# Tuning an antibody Fv against a DPANN acylphosphatase

Target sequence: MAIKRVCMVLKGKVQGVFFRDFAKQNANKLGIVGYAKNLRNGDLEIVAQGEGGKVEEFMRLCKRGPIFAKVETVEANDEDIESEDEYEFFDIRYS

Starting antibody: VH: EVQLQESGPGLVKPSQSLSLTCTVTGYSITIDYSWNWLRQLPGNKLEWMGYINYDVIIIYNPSLKRRISITRDTSKNQFFLQLNSVTTEDTATYYCARGKTRGKSYIDYWGQGTSVTVSS VL: DIQMTQTTSSLSASLGDRVTISCRASQDIKKYLNWYQQKPDGTVKLLIYYASNLYSGVPSRFSGSGSGTDYSLTISNLDQDDIATYFCQQMTPFSSTFGGGTKLEIK

Folding the sequences together gives this model.
């Protein structure tokens, strides 16, 4: 399977519910690199890069979310990868 | 049987938003499948625009990502396309369609298509 | 971004003929290739998915083949109802691109 990078924006009750930690834990299990970042408008941004099937599985896990989250929508698109080395691990970003 | 029908204005002025409705009968859009928008530009150019999945995962064509929005109303079994800031290059026949994205992906039921002209 | 090329834009044939329509991908698409029929009135139907699987209700005189970057659709025993434009499509859960189409006419 080819390496994919997907940018996701999660809408709903997605901040203040340990979502970025949830995302990091599942990303590590699936070999996903990238980041999770709270947006100022209340949404959660996740960039996920990995094997295409694992990225798809990761997206489904994020749609479910951690126990206190309520994910109403996930909007996503492919991104071009200029360098596979851009992400070395899955990071929690605060800015 | 599963049927999809597009509706909306056939003429839109440049810089405005294009809004289309797909009405689905014979199958609930919440059960399974992806619910797609496509268009055919001049010269037989078919372009996949994006979909809303049964579980509200929404995937957009990157070329349209800044202008496109796909939403749904499950009480009416409808899903919607909004394309912002249109130009004459958005003149096309627009289709809604049911697809499958798990396993062997395809698009099996297409609407009849609706012509949209972007012109002053 | 995967480009799909149908180099033959138009094809003329006689009733009863066997015709083959070609489609080439810019990279290996691992048989994730579908074929569609668009009638002159704009109606679109799925014919073939995953390179060679016949969709339910499609006559068996339609067949698909290929792998890697090269794919083809074969229509045997050409019928008046087969006058249409035929499109190939690569499709994944994240993206889809279509070929430019091949218009089939009866001479």
């Amino acid at each position: 399977m080819a390496i994919k990078r997907v940018c996701m924006v999660l809408k709903g009750k997605v901040q203040g519910v340990f979502f970025r930690d949830f995302a990091k834990q599942n990303a590590n299990k699936l070999g996903i690199v990238g980041y999770a970042k709270n947006l100022r408008n209340g949404d959660l941004e996740i960039v996920a890069q990995g094997e295409g099937g694992k990225v798809e599985e990761f997206m489904r896990l994020c749609k479910r979310g951690p126990i206190f989250a309520k994910v109403e929508t996930v909007e996503a698109n492919d991104e071009d990868i200029e360098s596979e080395d851009e992400y070395e691990f899955f990071d929690i970003r605060y800015s | 049987e599963v049927q999809l029908q597009e509706s909306g204005p056939g003429l839109v002025k440049p810089s405005q938003s294009l809004s289309l409705t797909c009405t689905v009968t014979g199958y609930s859009i919440t059960i399974d499948y992806s619910w797609n928008w496509l268009r055919q530009l001049p010269g037989n150019k078919l372009e996949w625009m994006g979909y809303i999945n049964y579980d509200v995962i929404i995937i957009y064509n990157p070329s349209l990502k800044r202008r496109i929005s796909i939403t749904r109303d499950t009480s009416k079994n409808q899903f919607f396309l909004q394309l912002n800031s249109v130009t004459t290059e958005d003149t096309a026949t627009y289709y809604c369609a049911r697809g499958k994205t798990r396993g062997k992906s395809y698009i099996d039921y297409w609407g009849q298509g609706t012509s949209v002209t972007v012109s002053s | 971004d995967i480009q799909m090329t149908q180099t033959t834009s138009s094809l003329s044939a006689s009733l009863g003929d066997r015709v083959t329509i070609s489609c080439r991908a810019s990279q290996d698409i691992k048989k994730y290739l579908n074929w569609y029929q668009q009638k002159p009135d704009g109606t679109v139907k799925l014919l073939i998915y995953y390179a060679s699987n016949l969709y339910s209700g499609v006559p068996s005189r339609f067949s698909g083949s290929g792998s890697g970057t090269d794919y083809s659709l074969t229509i045997s025993n050409l019928d008046q109802d087969d006058i249409a434009t035929y499109f190939c499509q690569q499709m994944t859960p994240f993206s889809s691109t279509f070929g430019g189409g091949t218009k089939l006419e009866i001479k």

The target is an acylphosphatase from the DPANN group of archaea. Residues prefixed H: or L: belong to the antibody's heavy or light chain, and unprefixed residues belong to the target. Numbering is sequential along each chain and follows no antibody scheme. All structures and effects here are computed predictions, untested by experiment.

The site spans a helical face, including Val55, Glu56, Met59 and Lys63, and neighboring strands carrying Lys4, Val6 and Glu72 through Asp78. CDR-H2 runs alongside the latter strand, where H:Val56, H:Ile58 and H:Tyr60 form backbone hydrogen bonds with Val74 and Ala76. The intervening H:Ile57 and H:Ile59 reach toward the helix. From CDR-L3, L:Pro93 meets Glu56, and L:Phe94 lies against Val6, Val55, Glu56, Met59 and Asp78.

Each mutant is built from and compared with the running best, initially the starting antibody. Its mutations are carried forward only if it replaces that design.

## 1. H:I57V

The H:I57V change is predicted to decrease the binder's affinity sharply. H:Ile57 rests against Met59 and Lys63 on the helix. Valine keeps the β-branch but is one carbon shorter, and the mutant has no reliably modelled binding position. That extra reach seems to matter.

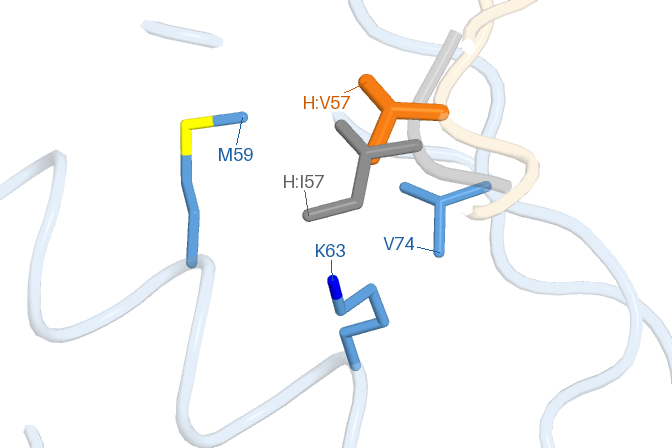
H:I57V beside Met59, Lys63 and Val74, with the old side chain gray, the new one orange and target residues blue. In every panel, a dashed line is a polar contact in that particular model; a bond that most other predictions lack is treated as absent in the text.

## 2. H:I57R/H:I58V/L:T92L

Given H:I57R/H:I58V/L:T92L, the binder is predicted to bind much worse. The mutations put a positive charge near Lys63, shorten the side chain lying against Glu75, and replace a threonine that grazes Lys4. Charge repulsion is plausible, but no dependable complex emerges and the effects cannot be separated.

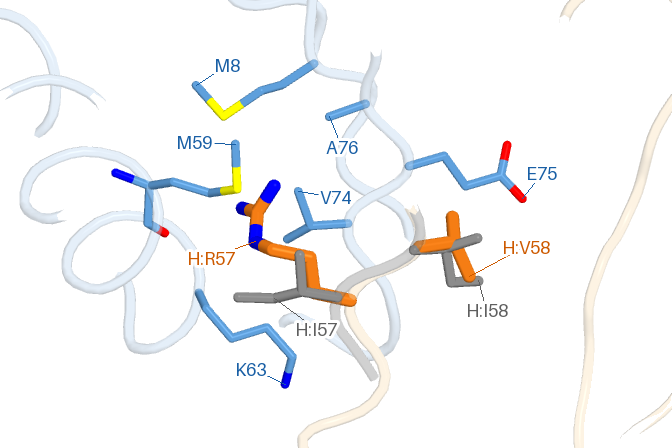
H:I58V and H:I57R, overlaid on the earlier pose, near Met59, Lys63, Val74 and Glu75.

## 3. H:I57M/H:Y60K/L:T92V

One would expect H:I57M/H:Y60K/L:T92V to bind more weakly than the running best. H:Lys60 gains a salt bridge with Glu75, while L:Val92 still only brushes Lys4. However, H:Met57 trades Met59 for Val74, and H:Val56 loses its backbone bond to Val74. Those losses may outweigh the new charge pair.

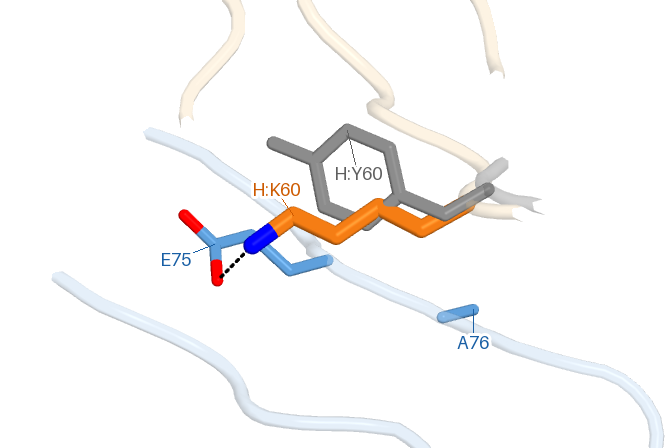
H:Y60K beside Glu75 and Ala76.

## 4. L:T92D

The L:T92D change greatly increases predicted affinity. Where threonine hardly reaches Lys4, aspartate forms a salt bridge with it. No other contact changes, so supplying a negative partner for this lysine is the likely explanation. This mutant becomes the running best.

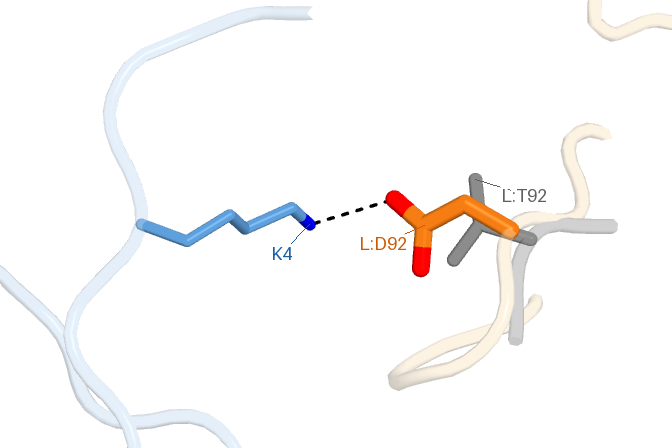
L:T92D beside Lys4.

## 5. H:I57L/L:P93F/L:S95R

With H:I57L/L:P93F/L:S95R, the binder is predicted to bind worse. L:Phe93 adds Met59 to its Glu56 contact, and L:Arg95 exchanges serine's hydrogen bond to Lys4 for a salt bridge with Asp78. Meanwhile, H:Leu57 leaves Met59 and Lys63 for Val74, H:Asp55 loses its backbone bond to Lys63, and H:Ile59 loses Met59. The heavy chain's reduced contact with the helix may be the cost.

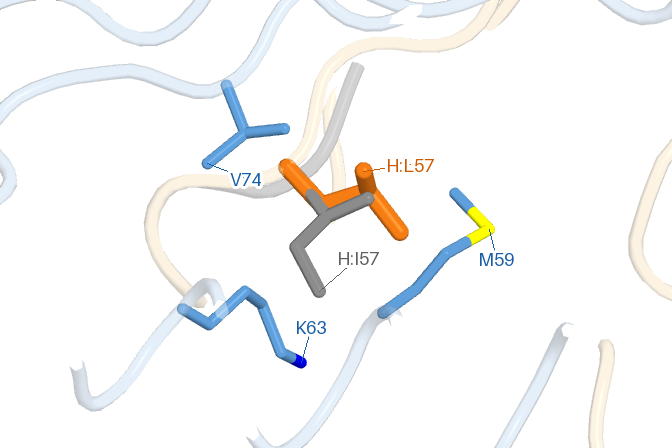
H:I57L among Met59, Lys63 and Val74.

## 6. H:Y54H/H:I59Q/L:Y32I

The H:Y54H/H:I59Q/L:Y32I mutant is expected to bind far more weakly, and its placement is uncertain. The original tyrosines only skim Arg60 and Met1, respectively, whereas H:Ile59 sits against Met59 and Ala76. Polar glutamine may suit that greasy spot poorly, though it is not tested alone.

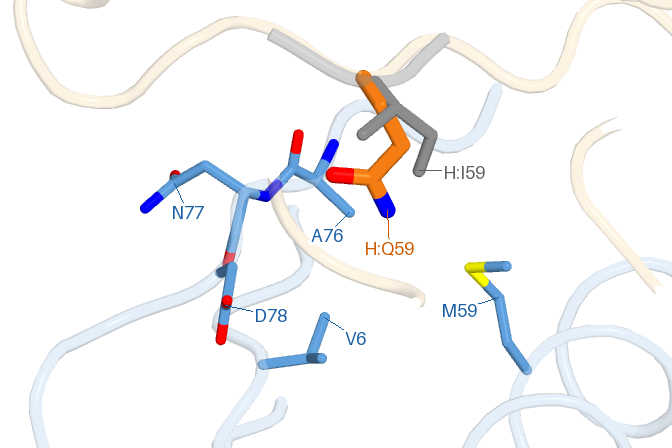
H:I59Q, overlaid on the earlier pose, near Val6, Met59, Ala76 and Asn77.

## 7. L:D92Y

The L:D92Y change greatly decreases predicted affinity. Tyrosine touches Ala2 and Gly52 and makes hydrogen bonds with Lys4, Glu51 and Gly53, the Lys4 bond involving backbone. But the salt bridge disappears, and L:Phe94 loses Val55. Added contacts apparently cannot replace a well-placed charge and the original loop fit.

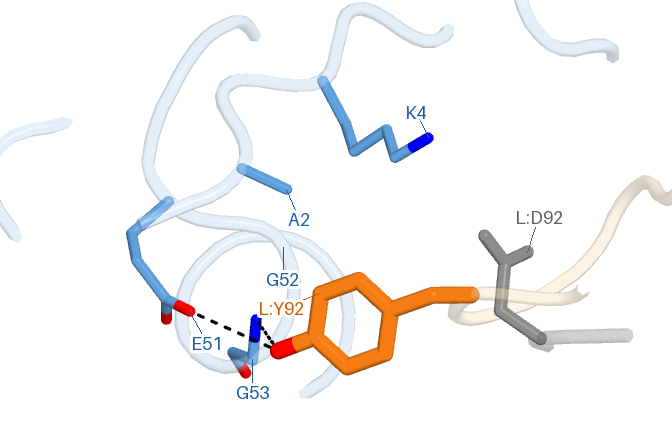
L:D92Y near Ala2, Lys4, Glu51, Gly52 and Gly53.

## 8. H:I59L/L:P93G/L:F94N

Given H:I59L/L:P93G/L:F94N, the binder is expected to bind much worse, with no trustworthy arrangement on the target. Leucine reshapes the contact with Met59 and Ala76, glycine loosens CDR-L3, and asparagine replaces the ring covering Val6, Val55 and Met59. Any of these could contribute.

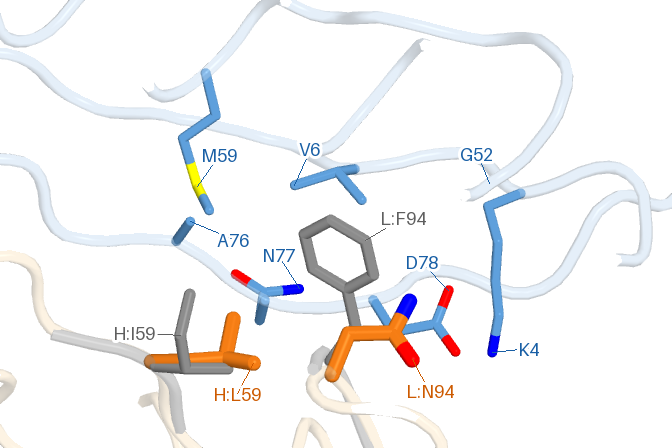
L:F94N and H:I59L, overlaid on the earlier pose, near Val6, Met59, Ala76 and Asp78.

## 9. H:I57A

One would expect H:I57A to bind far more weakly than the running best. Alanine removes most of the side chain that meets Met59 and Lys63, and the complex again cannot be modelled reliably. Together with valine, this suggests that the position tolerates little trimming.

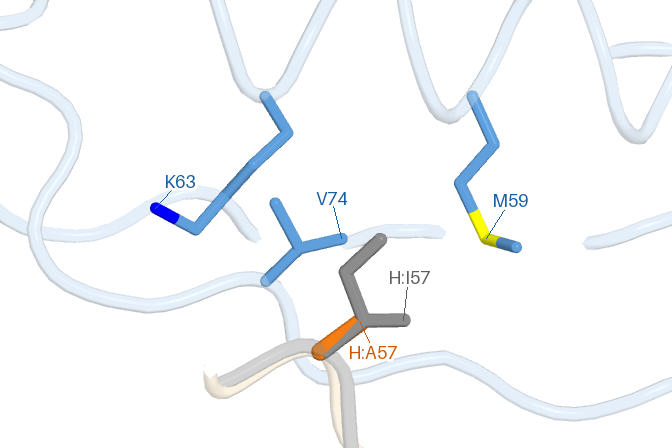
H:I57A, overlaid on the earlier pose, near Met59, Lys63 and Val74.

## 10. H:I59M/L:P93F/L:S95R

The H:I59M/L:P93F/L:S95R change increases predicted affinity, making this the running best. H:Met59 keeps Ala76 and exchanges the target's Met59 for Asn77. L:Phe93 covers Glu56 and Met59, while L:Arg95 gives up the Lys4 hydrogen bond to form salt bridges with Asp78 and Asp80. Nearby, H:Ile57 gains Arg60, H:Tyr60 hydrogen-bonds to Glu75, and L:Phe94 shifts from Met59 toward Gly52.

Mutant 5 has the same light-chain mutations, so the differing outcomes point to keeping H:Ile57, adding H:Met59, or both. No single mutation can take the credit.

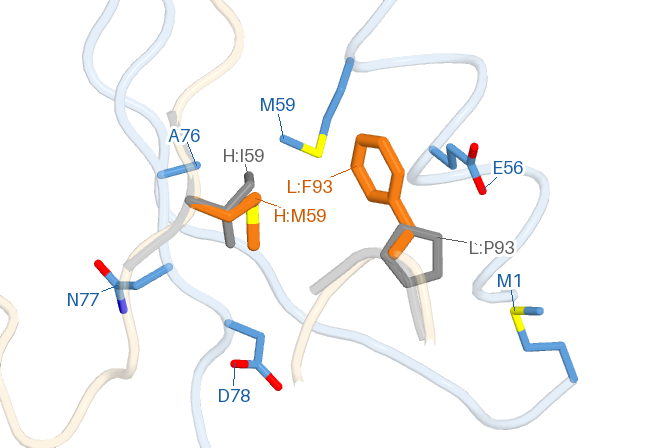
H:I59M and L:P93F near Glu56, Met59, Ala76 and Asn77.

## 11. L:F93Y

With L:F93Y, the binder is predicted to bind about the same. Tyrosine preserves the contacts with Glu56 and Met59, and its hydroxyl finds no new partner. Either ring appears adequate, and the running best keeps phenylalanine.

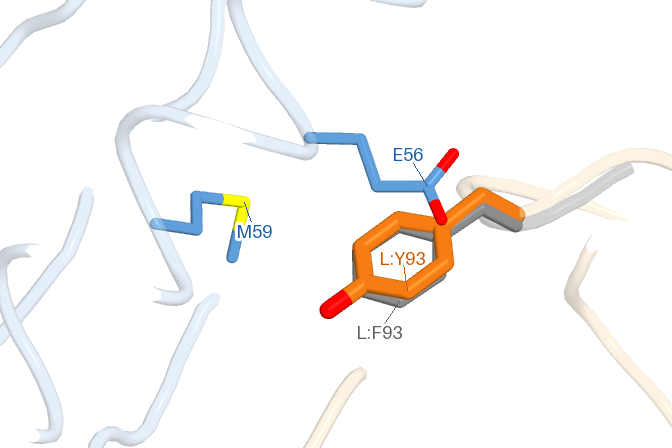
L:F93Y beside Glu56 and Met59.

## 12. H:I57P/H:M59V/L:F94Y

The H:I57P/H:M59V/L:F94Y mutant is expected to bind far more weakly and has no convincing modelled complex. Proline constrains the CDR-H2 backbone and removes isoleucine's reach to the helix. Valine shortens the side chain meeting Ala76 and Asn77, and tyrosine adds a hydroxyl near Val6 and Val55. Their separate costs are unknown.

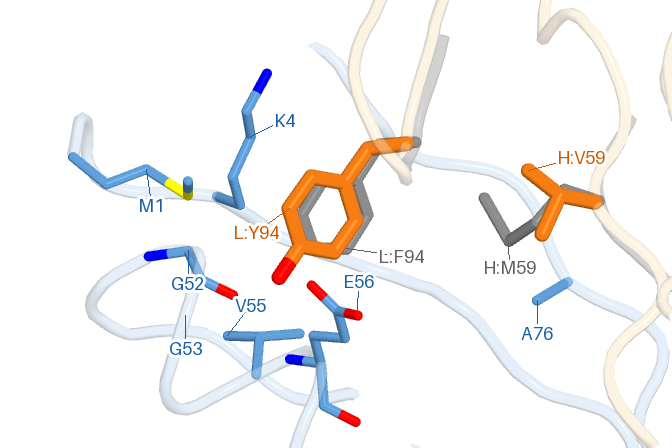
L:F94Y and H:M59V, overlaid on the earlier pose, near Lys4, Gly52, Val55, Glu56 and Ala76.

## 13. H:I58Y/L:F94K/L:R95H

The H:I58Y/L:F94K/L:R95H change sharply decreases predicted affinity, leaving the binding position unresolved. Tyrosine adds bulk beside Glu75, and lysine brings positive charge to a partly hydrophobic patch near Lys4. Histidine, shorter than arginine and mostly neutral, probably cannot maintain the bridges to Asp78 and Asp80.

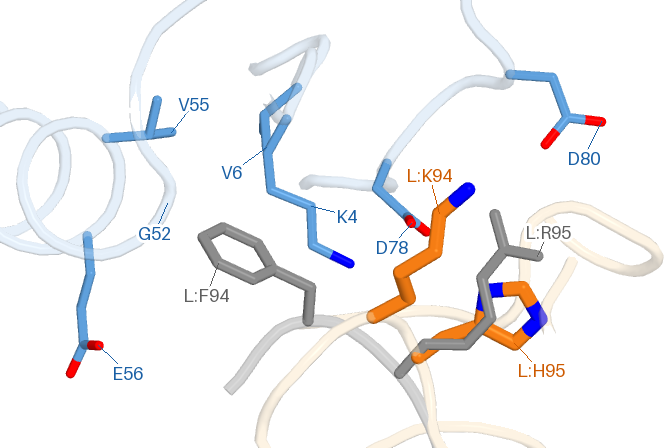
L:F94K and L:R95H, overlaid on the earlier pose, near Lys4, Val6, Val55, Asp78 and Asp80.

## 14. H:V56A/H:I58G/L:F94L

Given H:V56A/H:I58G/L:F94L, the binder is predicted to bind much worse. H:Ala56 loses Thr73 and the backbone bond to Val74. H:Gly58 keeps its backbone bonds but no longer covers Glu75. L:Leu94 retains Lys4, Val6 and Asp78 while losing Gly52, Val55 and Glu56. Smaller side chains seem to weaken the predicted hold on both strand and helix.

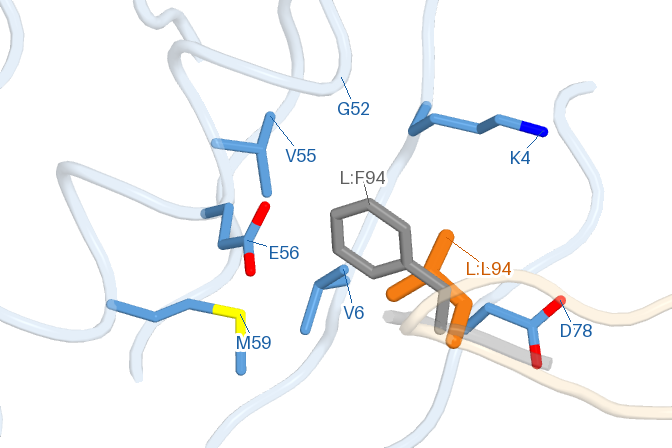
L:F94L among Lys4, Val6, Gly52, Val55, Glu56 and Asp78.

## 15. H:I57M/H:Y60L/L:F93S

One would expect H:I57M/H:Y60L/L:F93S to bind far more weakly than the running best. Methionine replaces the isoleucine facing the helix, leucine cannot make tyrosine's hydrogen bond to Glu75, and serine removes the ring over Glu56 and Met59. The resulting placement is too uncertain to show which loss dominates.

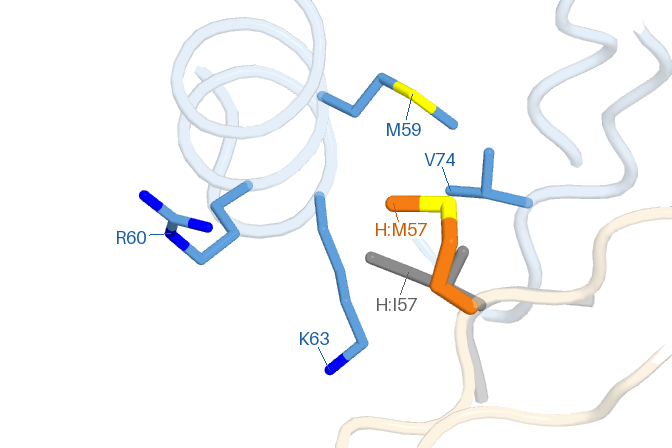
H:I57M near Met59, Arg60, Lys63 and Val74.

## 16. H:I58M/L:F94M/L:R95S

The H:I58M/L:F94M/L:R95S change greatly decreases predicted affinity. H:Met58 preserves the strand pairing and adds Thr73, and H:Asp55 gains a salt bridge with Lys63. Yet L:Met94 misses Gly52, Val55 and Glu56, L:Ser95 forfeits the bridges to Asp78 and Asp80, and H:Ile57 loses Met59 and Arg60. Intact strand pairing alone seems insufficient.

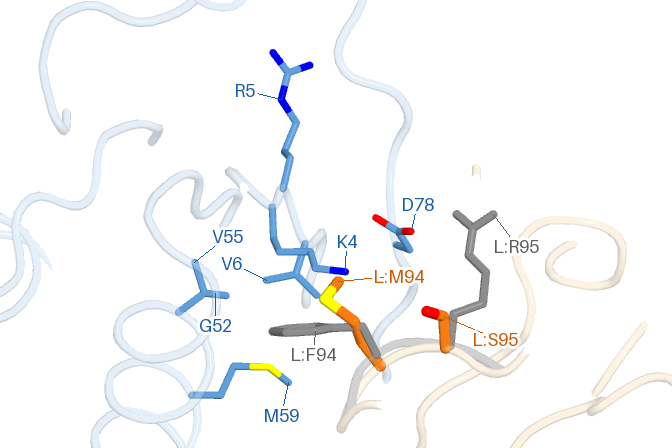
L:F94M and L:R95S near Lys4, Val6, Gly52, Val55 and Asp78.

## 17. H:M59F/L:K30Y/L:F93P

With H:M59F/L:K30Y/L:F93P, the binder is expected to bind worse. H:Phe59 adds Val6 and Met59, and L:Tyr30 grazes Met1 and Ala2 from a previously unengaged position. However, L:Pro93 loses Met59, H:Ile57 loses Met59 and Arg60, and H:Tyr60 loses its hydrogen bond to Glu75. The new contacts may come at the expense of the surrounding fit.

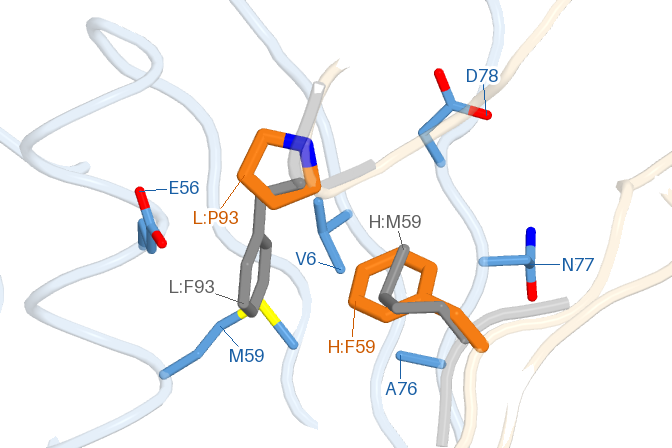
H:M59F and L:F93P near Val6, Glu56, Met59, Ala76 and Asn77.

## 18. L:F94D

The L:F94D mutant is expected to bind more weakly than the running best. Aspartate forms a salt bridge with Lys4, but sits close to the like-charged Asp78 and abandons Val6, Gly52, Val55 and Glu56. L:Phe93 picks up Lys4 and Val6. Unlike L:T92D, this charge replaces an extensive packing contact, which probably explains the different outcome.

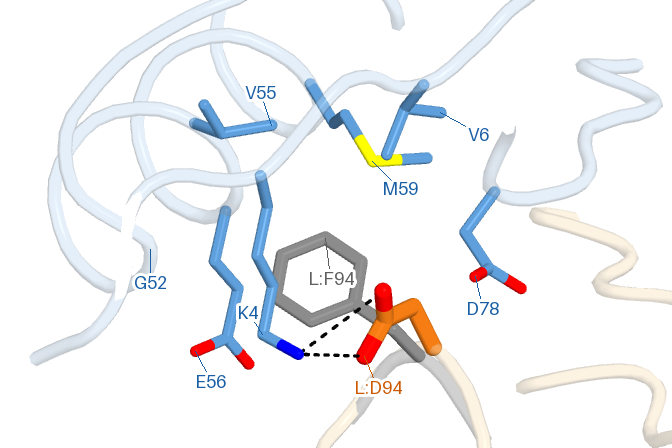
L:F94D among Lys4, Val6, Val55, Glu56 and Asp78.

## What the target wants

The best design overall is mutant 10, which differs from the start by H:I59M/L:T92D/L:P93F/L:S95R. It is predicted to bind far better than the starting antibody, through a confidently modelled interface.

Final antibody: VH: EVQLQESGPGLVKPSQSLSLTCTVTGYSITIDYSWNWLRQLPGNKLEWMGYINYDVIIMYNPSLKRRISITRDTSKNQFFLQLNSVTTEDTATYYCARGKTRGKSYIDYWGQGTSVTVSS VL: DIQMTQTTSSLSASLGDRVTISCRASQDIKKYLNWYQQKPDGTVKLLIYYASNLYSGVPSRFSGSGSGTDYSLTISNLDQDDIATYFCQQMDFFRSTFGGGTKLEIK

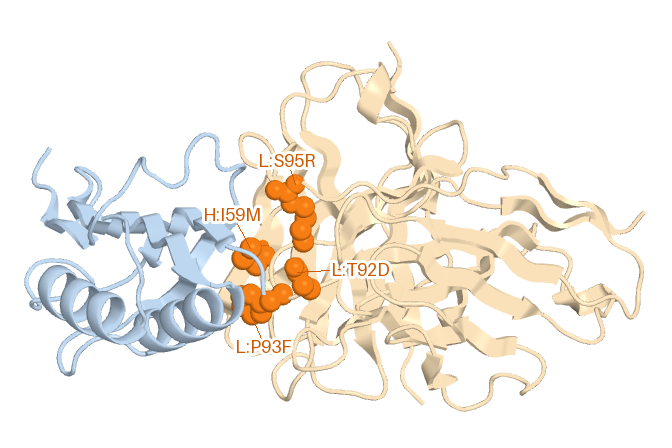
The final complex, with the target pale blue, the binder pale orange and side chains that differ from the start as orange spheres.

The predictions favor a CDR-H2 that pairs its backbone with Val74 and Ala76 while also gripping the helix. H:Ile57, against Met59, Arg60 and Lys63, looks especially hard to replace: trimming it alone is very costly, and every combination that changes it fares worse. H:Val56, H:Ile58, H:Met59 and H:Tyr60 supply hydrophobic or aromatic side chains along the strand, although the evidence for each comes from combined mutations.

In CDR-L3, the predictions favor two aromatic residues flanked by complementary charges. L:Asp92, the clearest individual gain, pairs with Lys4. L:Phe93, or equally tyrosine, covers Glu56 and Met59. L:Phe94 spans Val6 and the helix, and L:Arg95 meets Asp78 and Asp80. The changes to avoid are shrinking H:Ile57, removing the charge on L:Asp92, replacing L:Phe94, and gaining a salt bridge at the expense of established packing.